The starting design is a 121-residue nanobody that sits with its CDR3 loop against a largely hydrophobic site, flanked by CDR1, CDR2 and part of the framework. Its target is an Activator of Hsp90 ATPase homologue 1/2-like C-terminal domain-containing protein from the Terrabacteria group.

Starting design: QVQLVESGGGSVQAGGSLRLSCAASGYTLRNFLVAWFRQAPGKGDERVAVINTGDGSTNYADSVKGRFTISQDNAKNTVYLQMNSLKPEDTALYYCASGMVYFFSPTRPNWGQGTQVTVSS

Target: MEESLDLGEMSFERVFNAPRDVVFRCMTTPADLCHFWGPAGVSAPIEKMKIELRPGGAFETVMINDATGEEYPSIGEVLEVSEPTRLVCGEKVSDDPTQPAMTTAIDFYDLGDGTTRTVTVQSNVPAMYRSPEARAGMESSFEEFDRYLASLV

The predicted pose of the binder on its target:
Amino acid sequence: MEESLDLGEMSFERVFNAPRDVVFRCMTTPADLCHFWGPAGVSAPIEKMKIELRPGGAFETVMINDATGEEYPSIGEVLEVSEPTRLVCGEKVSDDPTQPAMTTAIDFYDLGDGTTRTVTVQSNVPAMYRSPEARAGMESSFEEFDRYLASLV
Amino acid sequence: QVQLVESGGGSVQAGGSLRLSCAASGYTLRNFLVAWFRQAPGKGDERVAVINTGDGSTNYADSVKGRFTISQDNAKNTVYLQMNSLKPEDTALYYCASGMVYFFSPTRPNWGQGTQVTVSS
């Protein structure tokens, strides 16, 4: 069954309590990502990550269900990067070759007080990922990141 | 082999009830979003219900709110759609999908093939 006809946009805005260069580094560095990448009960081992911060570079991770060992690979590609202000990644989320890649664009703003505002826009998002439940999952992941950032002080 | 298989469709008179099943094999529906969609002839797809199998939260389209209930049975690795007070307008191919979203890394959705529901007046 096809999902391709109902693609849409999601956006998120969050203030993180860390300097912009730290927030950007943590979101793009396997040594940091492995500490917060995945919901409760899911891990993301550093040895299964491949991140090449350049246009056309990889942004690949594997999430593992801790209870079952099941693996959930994400095969992303860096489309744009301007460190530490902007990152755009794309990922094919369908086997249909005519469906455009889902893209995630993140802009990072230095607020001048040691905090960072991020504005995230996702495009070509399948309908199942545009529900209130999907939004709540994203907000939960931001809370995990908050905890990791706090641990760095 | 990763699969989602729907069952429970059929024909029913208006006002009747049906229960659809969405059974996963080859993976465990834990911490997934599972959604039921429907496609009526000549119409686009409509997401009718969603459940987060991690925390149990649910959401419904306005067109089915109060009549449809989505639920899960983890022991059977299955999500259900209980459809009550059915109307002819509910006639559609019903199908389920599952996916996981964390931060900016969604999994590719797994889709079922669908089960037909026909409601006669």
């Amino acid at each position: 069954m096809e999902e391709s006809l109902d693609l849409g946009e999601m956006s998120f805005e969050r203030v993180f309590n860390a300097p912009r260069d730290v927030v950007f580094r943590c979101m793009t560095t396997p040594a940091d990502l492995c500490h917060f990448w995945g919901p409760a009960g899911v891990s993301a081992p550093i040895e299964k990550m491949k991140i090449e911060l350049r246009p056309g570079g990889a942004f690949e991770t594997v999430m593992i269900n801790d209870a079952t060992g099941e693996e959930y690979p994400s095969i992303g590609e860096v489309l744009e990067v301007s460190e530490p202000t902007r990152l755009v990644c794309g990922e094919k989320v369908s086997d249909d070759p005519t469906q455009p890649a889902m893209t995630t664009a993140i802009d990072f703003y230095d607020l001048g007080d040691g905090t960072t505002r991020t504005v995230t826009v996702q495009s070509n998002v399948p309908a199942m990922y545009r529900s209130p439940e999907a939004r709540a999952g994203m907000e939960s992941s931001f809370e995990e990141f908050d905890r990791y950032l706090a641990s760095l002080v | 082999q990763v699969q989602l298989v729907e069952s429970g469709g059929g024909s029913v008179q208006a006002g009747g009830s049906l229960r659809l099943s969405c059974a996963a094999s080859g993976y465990t529906l834990r911490n997934f979003l599972v959604a039921w969609f429907r496609q009526a002839p000549g119409k686009g797809d409509e997401r009718v219900a969603v459940i987060n199998t991690g925390d149990g939260s649910t959401n419904y389209a306005d067109s089915v709110k109060g009549r449809f209930t989505i639920s899960q049975d983890n022991a059977k690795n299955t999500v259900y759609l209980q459809m009550n007070s059915l109307k002819p307008e509910d006639t559609a191919l019903y199908y389920c999908a599952s996916g996981m979203v964390y931060f900016f890394s969604p999994t590719r959705p797994n889709w079922g093939q669908g089960t037909q529901v026909t409601v006669s007046s």

All structures and binding outcomes here are computed, and none is confirmed by measurement. Numbering runs sequentially along each chain, with no antibody scheme, and residues are the binder's unless assigned to the target. Each candidate modifies the working design, initially the starting one, and replaces it only if predicted to bind better.

Is the binder worse after Val50Glu/Gly99Arg?

Result: Yes, it is predicted to bind far worse. Val50 only brushes target Ser131 and Glu133, as Gly99 does target Met128 and Tyr129. The candidate cannot be placed reliably, so repulsion at position 50 and crowding at 99 remain conjectures.

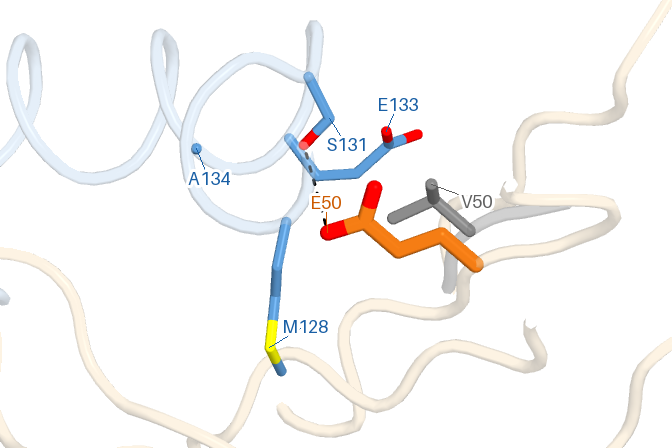
Val50Glu near target Ser131 and Glu133, with the old side chain gray, the new one orange and target residues blue. Dashes in these pictures mark polar contacts in a single prediction; only those that persist from model to model count as bonds in the text.

Which binds more strongly, Met100Phe/Arg108Glu or the working design?

Result: The working design is predicted to. Phe100 keeps methionine's contacts with target Met63 and Tyr72. Glu108, however, replaces a salt bridge to target Asp95 with two neighboring negative charges, the likelier cause, although neither change is tested alone.

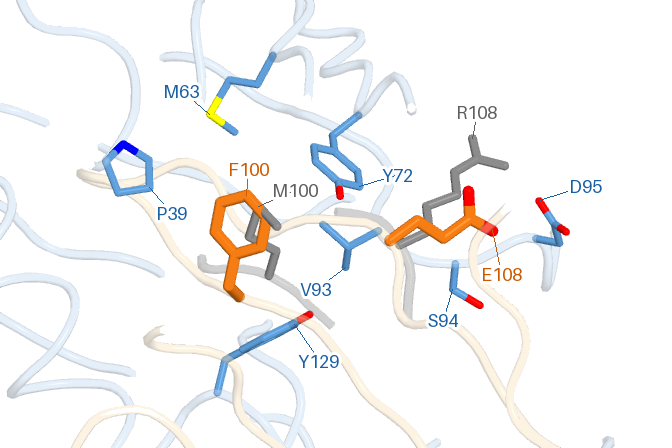
Met100Phe/Arg108Glu with target Met63, Tyr72 and Asp95.

Does Tyr27Phe/Asn31Asp/Asn59Ile/Tyr102Trp make a weaker binder?

Result: Yes, weaker by prediction. Phe27 and Ile59 add contacts, while Asp31 has no lasting partner. Trp102 reaches target Ser140 and Glu144 but lacks tyrosine's hydrogen bond to the target Gly38 backbone. That loss may contribute, but the changes cannot be separated.

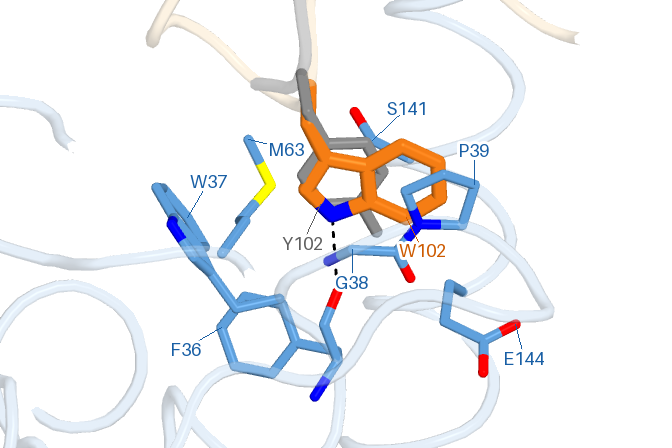
Tyr102Trp with target Phe36, Gly38 and Glu144.

After Thr58Ser/Pro109Ile, is binding more or less avid?

Result: More avid, as modelled, and this becomes the working design. Position 58 grazes target Glu133 either way. Ile109 lies against target Pro126, Met128 and Tyr129 and gains a backbone-to-backbone hydrogen bond with target Val93. Proline has no backbone NH to donate, which suggests an explanation without excluding a role for Ser58.

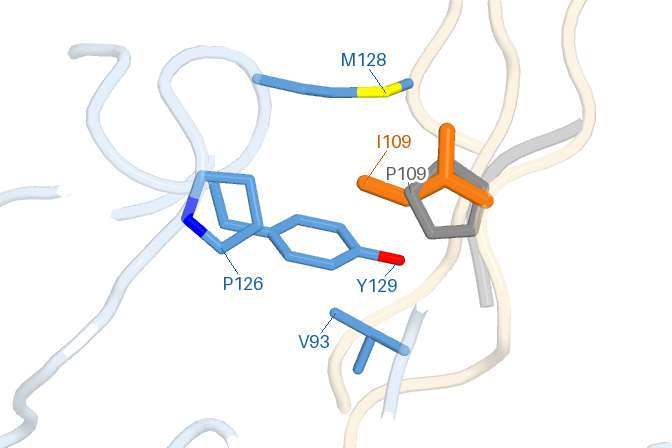
Pro109Ile with target Val93, Pro126, Met128 and Tyr129.

What is the likely effect of Val50Tyr/Asn59Ser/Phe103Gly/Ile109Leu?

Result: A large predicted loss. Glycine removes the ring nestled among target Met27, Phe36, Trp37, Phe142 and Phe145. Leu109 loses the bond to target Val93, and Tyr50 bonds to the target Ala127 backbone as Arg47 lets go. Lost hydrophobic packing plausibly accounts for part of the cost.

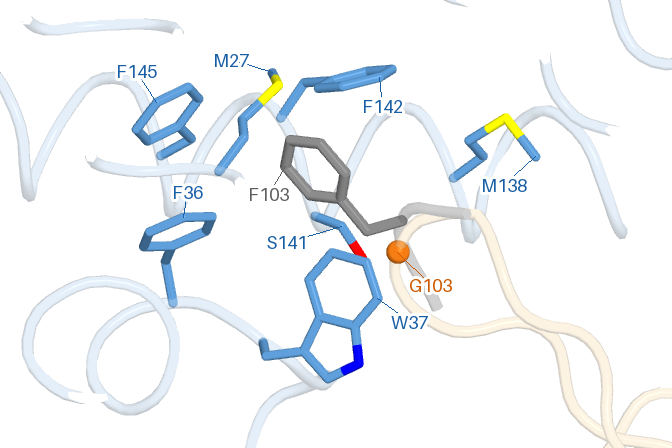
Phe103Gly with target Phe36, Trp37, Phe142 and Phe145.

Could Arg30Lys/Tyr102Asn/Phe103Trp/Ser105Pro boost binding?

Result: No, predicted binding falls sharply. Asn102 retains only target Trp37 from tyrosine's broad network, and Pro105 lacks the hydroxyl that bonds to target Ser74. Trp103 still finds hydrophobic partners and Lys30 stays peripheral, so positions 102 and 105 are the more natural suspects.

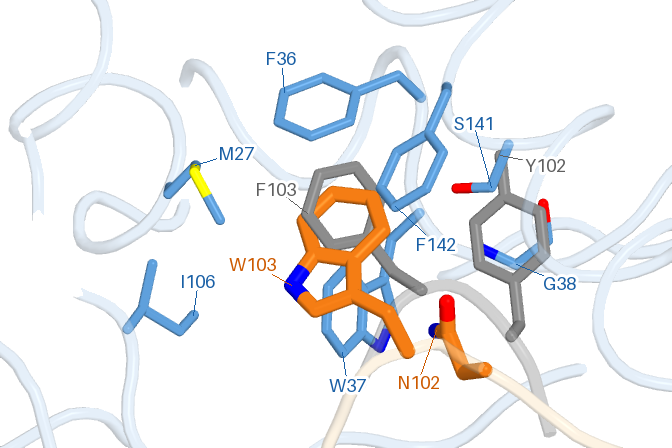
Tyr102Asn/Phe103Trp with target Phe36, Trp37, Gly38 and Phe142.

Is the binder worse after Phe103Pro?

Result: Yes, it is predicted to bind worse. Pro103 meets target Met138 and Ser141 and forms a backbone hydrogen bond with target Gln122, but leaves the aromatic cluster. In this loop, the new contacts apparently cannot repay the loss of the phenyl ring.

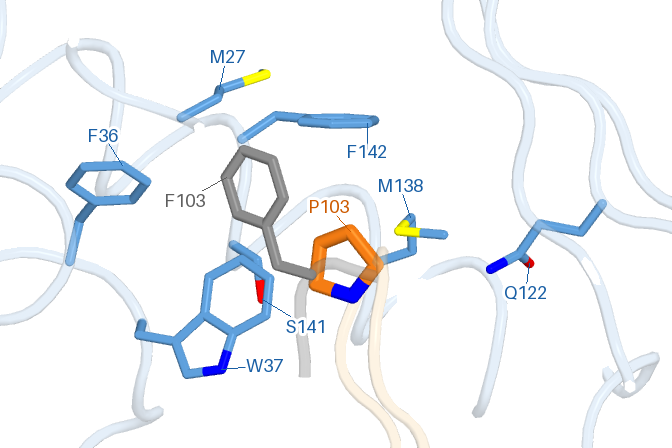
Phe103Pro with target Trp37, Gln122, Met138 and Phe142.

Which binds more strongly, Phe104Pro or the working design?

Result: The prediction favors the working design. Phe104 reaches target Met27, Ile106, Thr120, Met138 and Phe142. Proline trades these for contact with target Trp37 and backbone hydrogen bonds to target Thr104 and Gln122. With the neighboring residues unchanged, hydrophobic reach seems worth more.

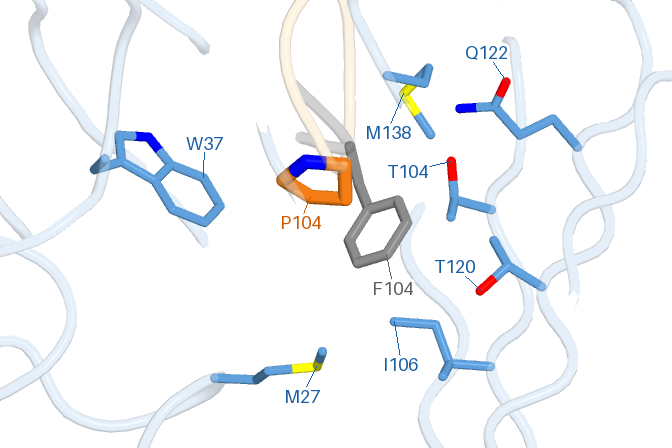
Phe104Pro with target Trp37, Thr104, Ile106 and Gln122.

Does Tyr102Phe/Phe103Pro weaken binding?

Result: Yes, computed binding is weaker. Lacking the hydroxyl, Phe102 loses the hydrogen bonds to the backbone of target Phe36 and Gly38. Pro103 keeps target Trp37 and Phe142 but gives up the rest of that hydrophobic cluster. Both losses may matter.

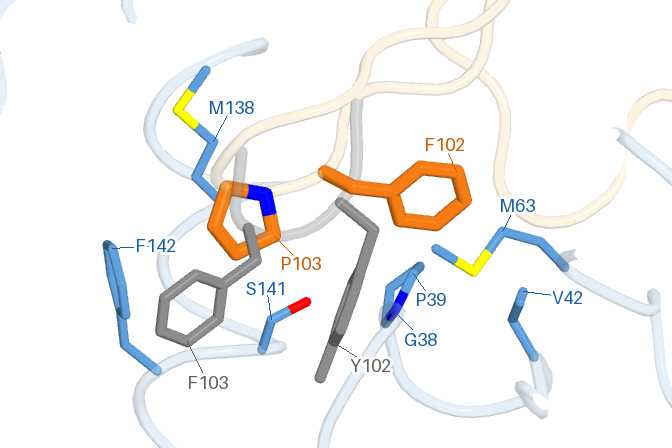
Tyr102Phe/Phe103Pro with target Gly38, Pro39, Met63 and Phe142.

After Asn31Phe/Tyr102Phe/Arg108Lys/Ile109Pro, is binding more or less avid?

Result: Apparently neither; predicted binding is about level. Phe31 spreads over target Pro39, Gly41, Val42 and Asn65, and Lys108 preserves the salt bridge to target Asp95. Positions 31, 102 and 109 lose hydrogen bonds, so gains and losses may cancel.

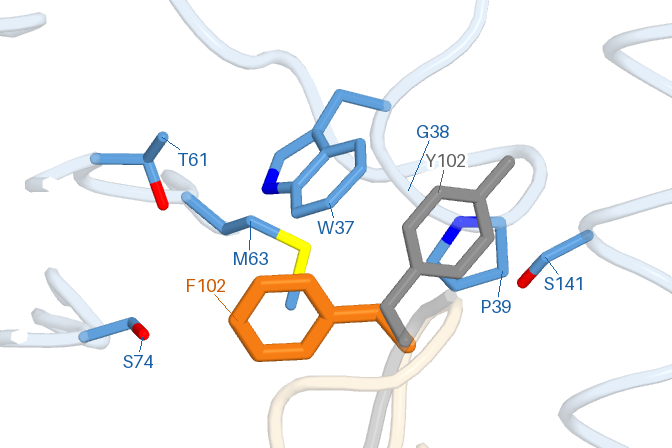
Tyr102Phe with target Trp37, Gly38 and Met63.

What is the likely effect of Gly99Lys?

Result: A large loss in predicted binding. No dependable bound structure emerges, so there are no new contacts to inspect. Glycine sits beside target Met128 and Tyr129, and this lone change suggests that a long, charged side chain fits poorly there.

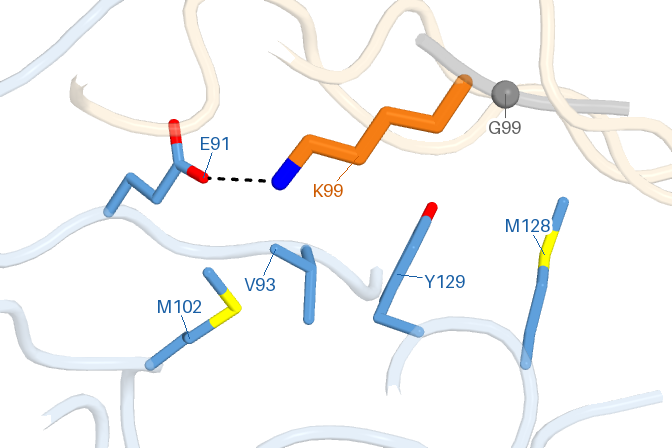
Gly99Lys with target Glu91, Met128 and Tyr129.

Could Arg30Asn/Ser57Ala/Gly99Leu/Met100Arg boost binding?

Result: No, binding is expected to drop steeply. The placement is again too uncertain to interpret. Arg30 and Ser57 have little contact to lose, so suspicion falls on added bulk at 99 and on a charge where Met100 meets target Met63 and Tyr72.

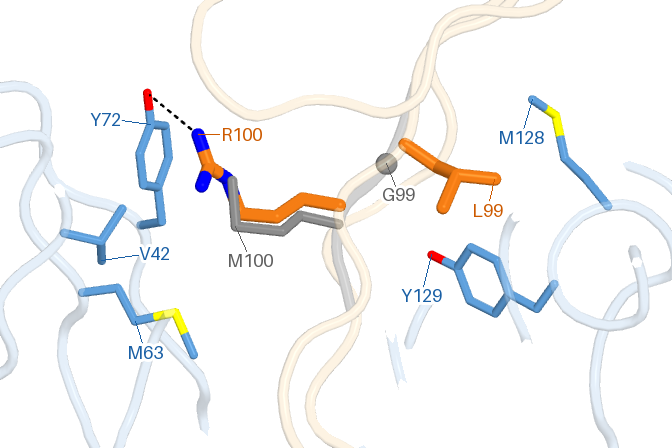
Gly99Leu/Met100Arg with target Met63, Tyr72, Met128 and Tyr129.

Is the binder worse after Tyr27Leu/Arg30Gln/Ala35Val/Gly99Leu?

Result: Yes, far worse in the prediction. Leu27 reaches target Tyr72, Gln30 stays marginal, and Val35 and Leu99 both press on target Met128. Meanwhile Leu33 loses target Tyr129, and Arg47 its bond to target Ala127. The added bulk may displace this target loop, consistent with the other replacements of Gly99.

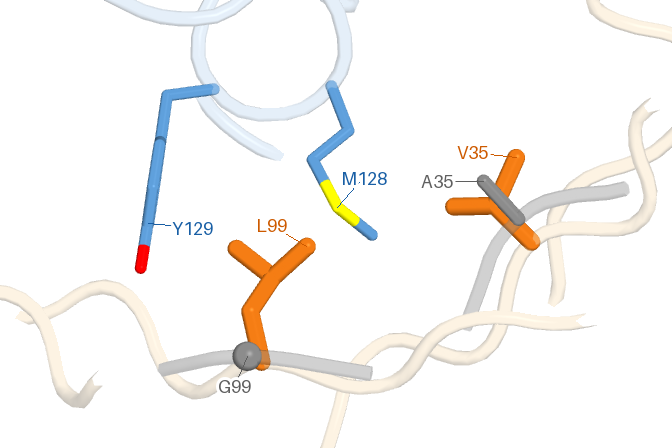
Ala35Val/Gly99Leu with target Met128 and Tyr129.

Which binds more strongly, Asn31Phe or the working design?

Result: The candidate is predicted to, and it becomes the working design. Asn31 touches target Pro39 and bonds to the target Ala40 backbone. Phenylalanine gives up that bond but covers target Pro39, Gly41 and Val42, a nonpolar patch that appears to suit a ring better.

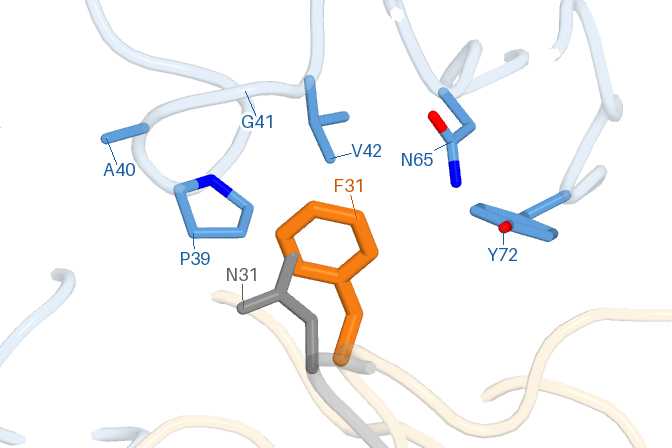
Asn31Phe with target Pro39, Ala40, Gly41 and Val42.

Does Ser57Tyr make a weaker binder?

Result: No, computed binding is about unchanged, and Ser57 stays. Either side chain only skims target Glu133, so the ring probably has little to grip.

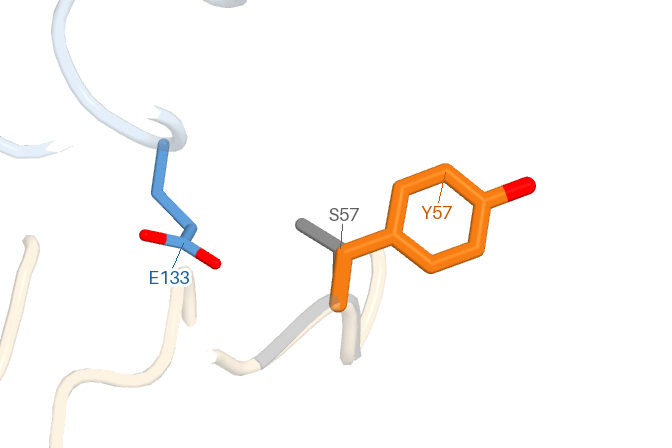
Ser57Tyr with target Glu133.

After Arg30Lys/Phe31Asn/Phe104Pro/Ile109Pro, is binding more or less avid?

Result: Far less avid, as modelled. Neither Lys30 nor Asn31 holds a stable contact, Pro104 loses target Phe59 and Ile106, and Pro109 loses the backbone bond to target Val93. Reversing two retained changes while adding one that is unfavorable alone plausibly compounds the cost.

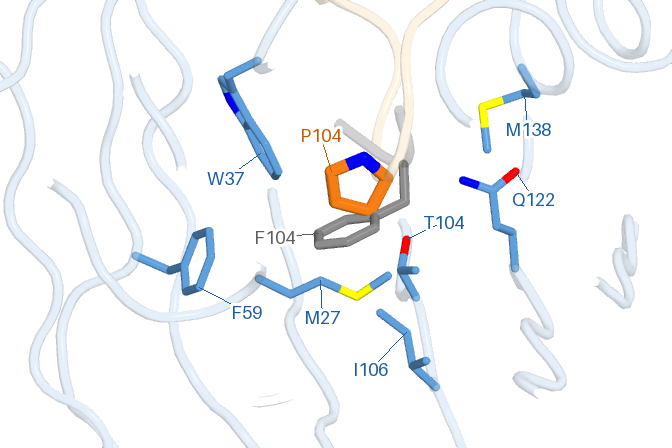
Phe104Pro with target Trp37, Phe59, Thr104 and Ile106.

What is the likely effect of Phe104Leu?

Result: No real difference is predicted, and Phe104 stays. Leucine keeps target Thr104 and Ile106 and exchanges target Phe59 for target Phe142. A sizeable hydrophobic side chain seems sufficient here, aromatic or not.

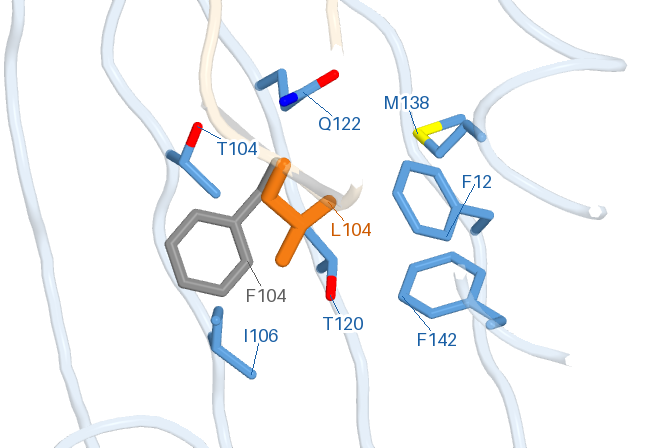
Phe104Leu with target Thr104, Ile106 and Phe142.

Could Tyr102Phe/Phe103Pro/Phe104Pro/Thr107Gly boost binding?

Result: Yes, predicted binding improves, and these changes are kept. Pro103 leaves the aromatic cluster for target Tyr129, Ala134, Gly137 and Met138, bonding through its backbone to target Gln122. Pro104 now covers target Trp37, Met138 and Ser141. Phe102 keeps tyrosine's packing without its hydrogen bonds. Gly107 bonds to target Glu91 instead of target Tyr129, which gains a bond from the Gly99 backbone.

Each proline is unfavorable alone in an earlier working design, so the changes probably cooperate, with rigid prolines and a flexible glycine perhaps reseating the loop. Thr107Gly is never tested alone and cannot be given the credit.

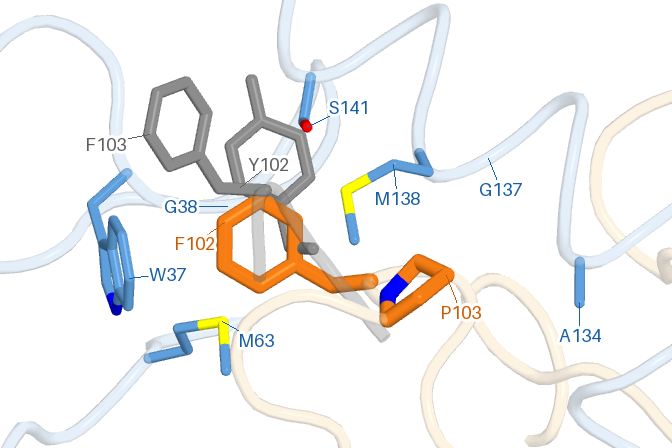
Tyr102Phe/Phe103Pro with target Trp37, Met63, Ala134 and Met138, the old binder overlaid on the new pose.

This candidate is the best overall and is predicted to bind far better than the starting design. It carries Asn31Phe/Thr58Ser/Tyr102Phe/Phe103Pro/Phe104Pro/Thr107Gly/Pro109Ile.

Final design: QVQLVESGGGSVQAGGSLRLSCAASGYTLRFFLVAWFRQAPGKGDERVAVINTGDGSSNYADSVKGRFTISQDNAKNTVYLQMNSLKPEDTALYYCASGMVFPPSPGRINWGQGTQVTVSS

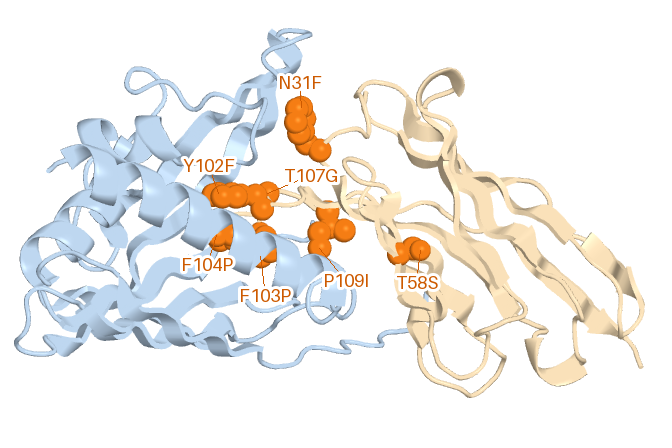
The final complex, with the target pale blue, the binder pale orange and side chains that differ from the start as orange spheres.

The predictions favor an interface carried by CDR3, with support from Phe31 on the nonpolar patch around target Pro39 and Val42. They favor tyrosine or phenylalanine at 102, a positive charge at 108 facing target Asp95, and probably isoleucine at 109, pairing its backbone with target Val93. Positions 103 and 104 suit either large hydrophobic side chains or, better, two prolines accompanied by Phe102 and Gly107.

They argue against replacing Gly99, placing a negative charge at 108, shrinking 102 to a small polar residue, or introducing either proline by itself.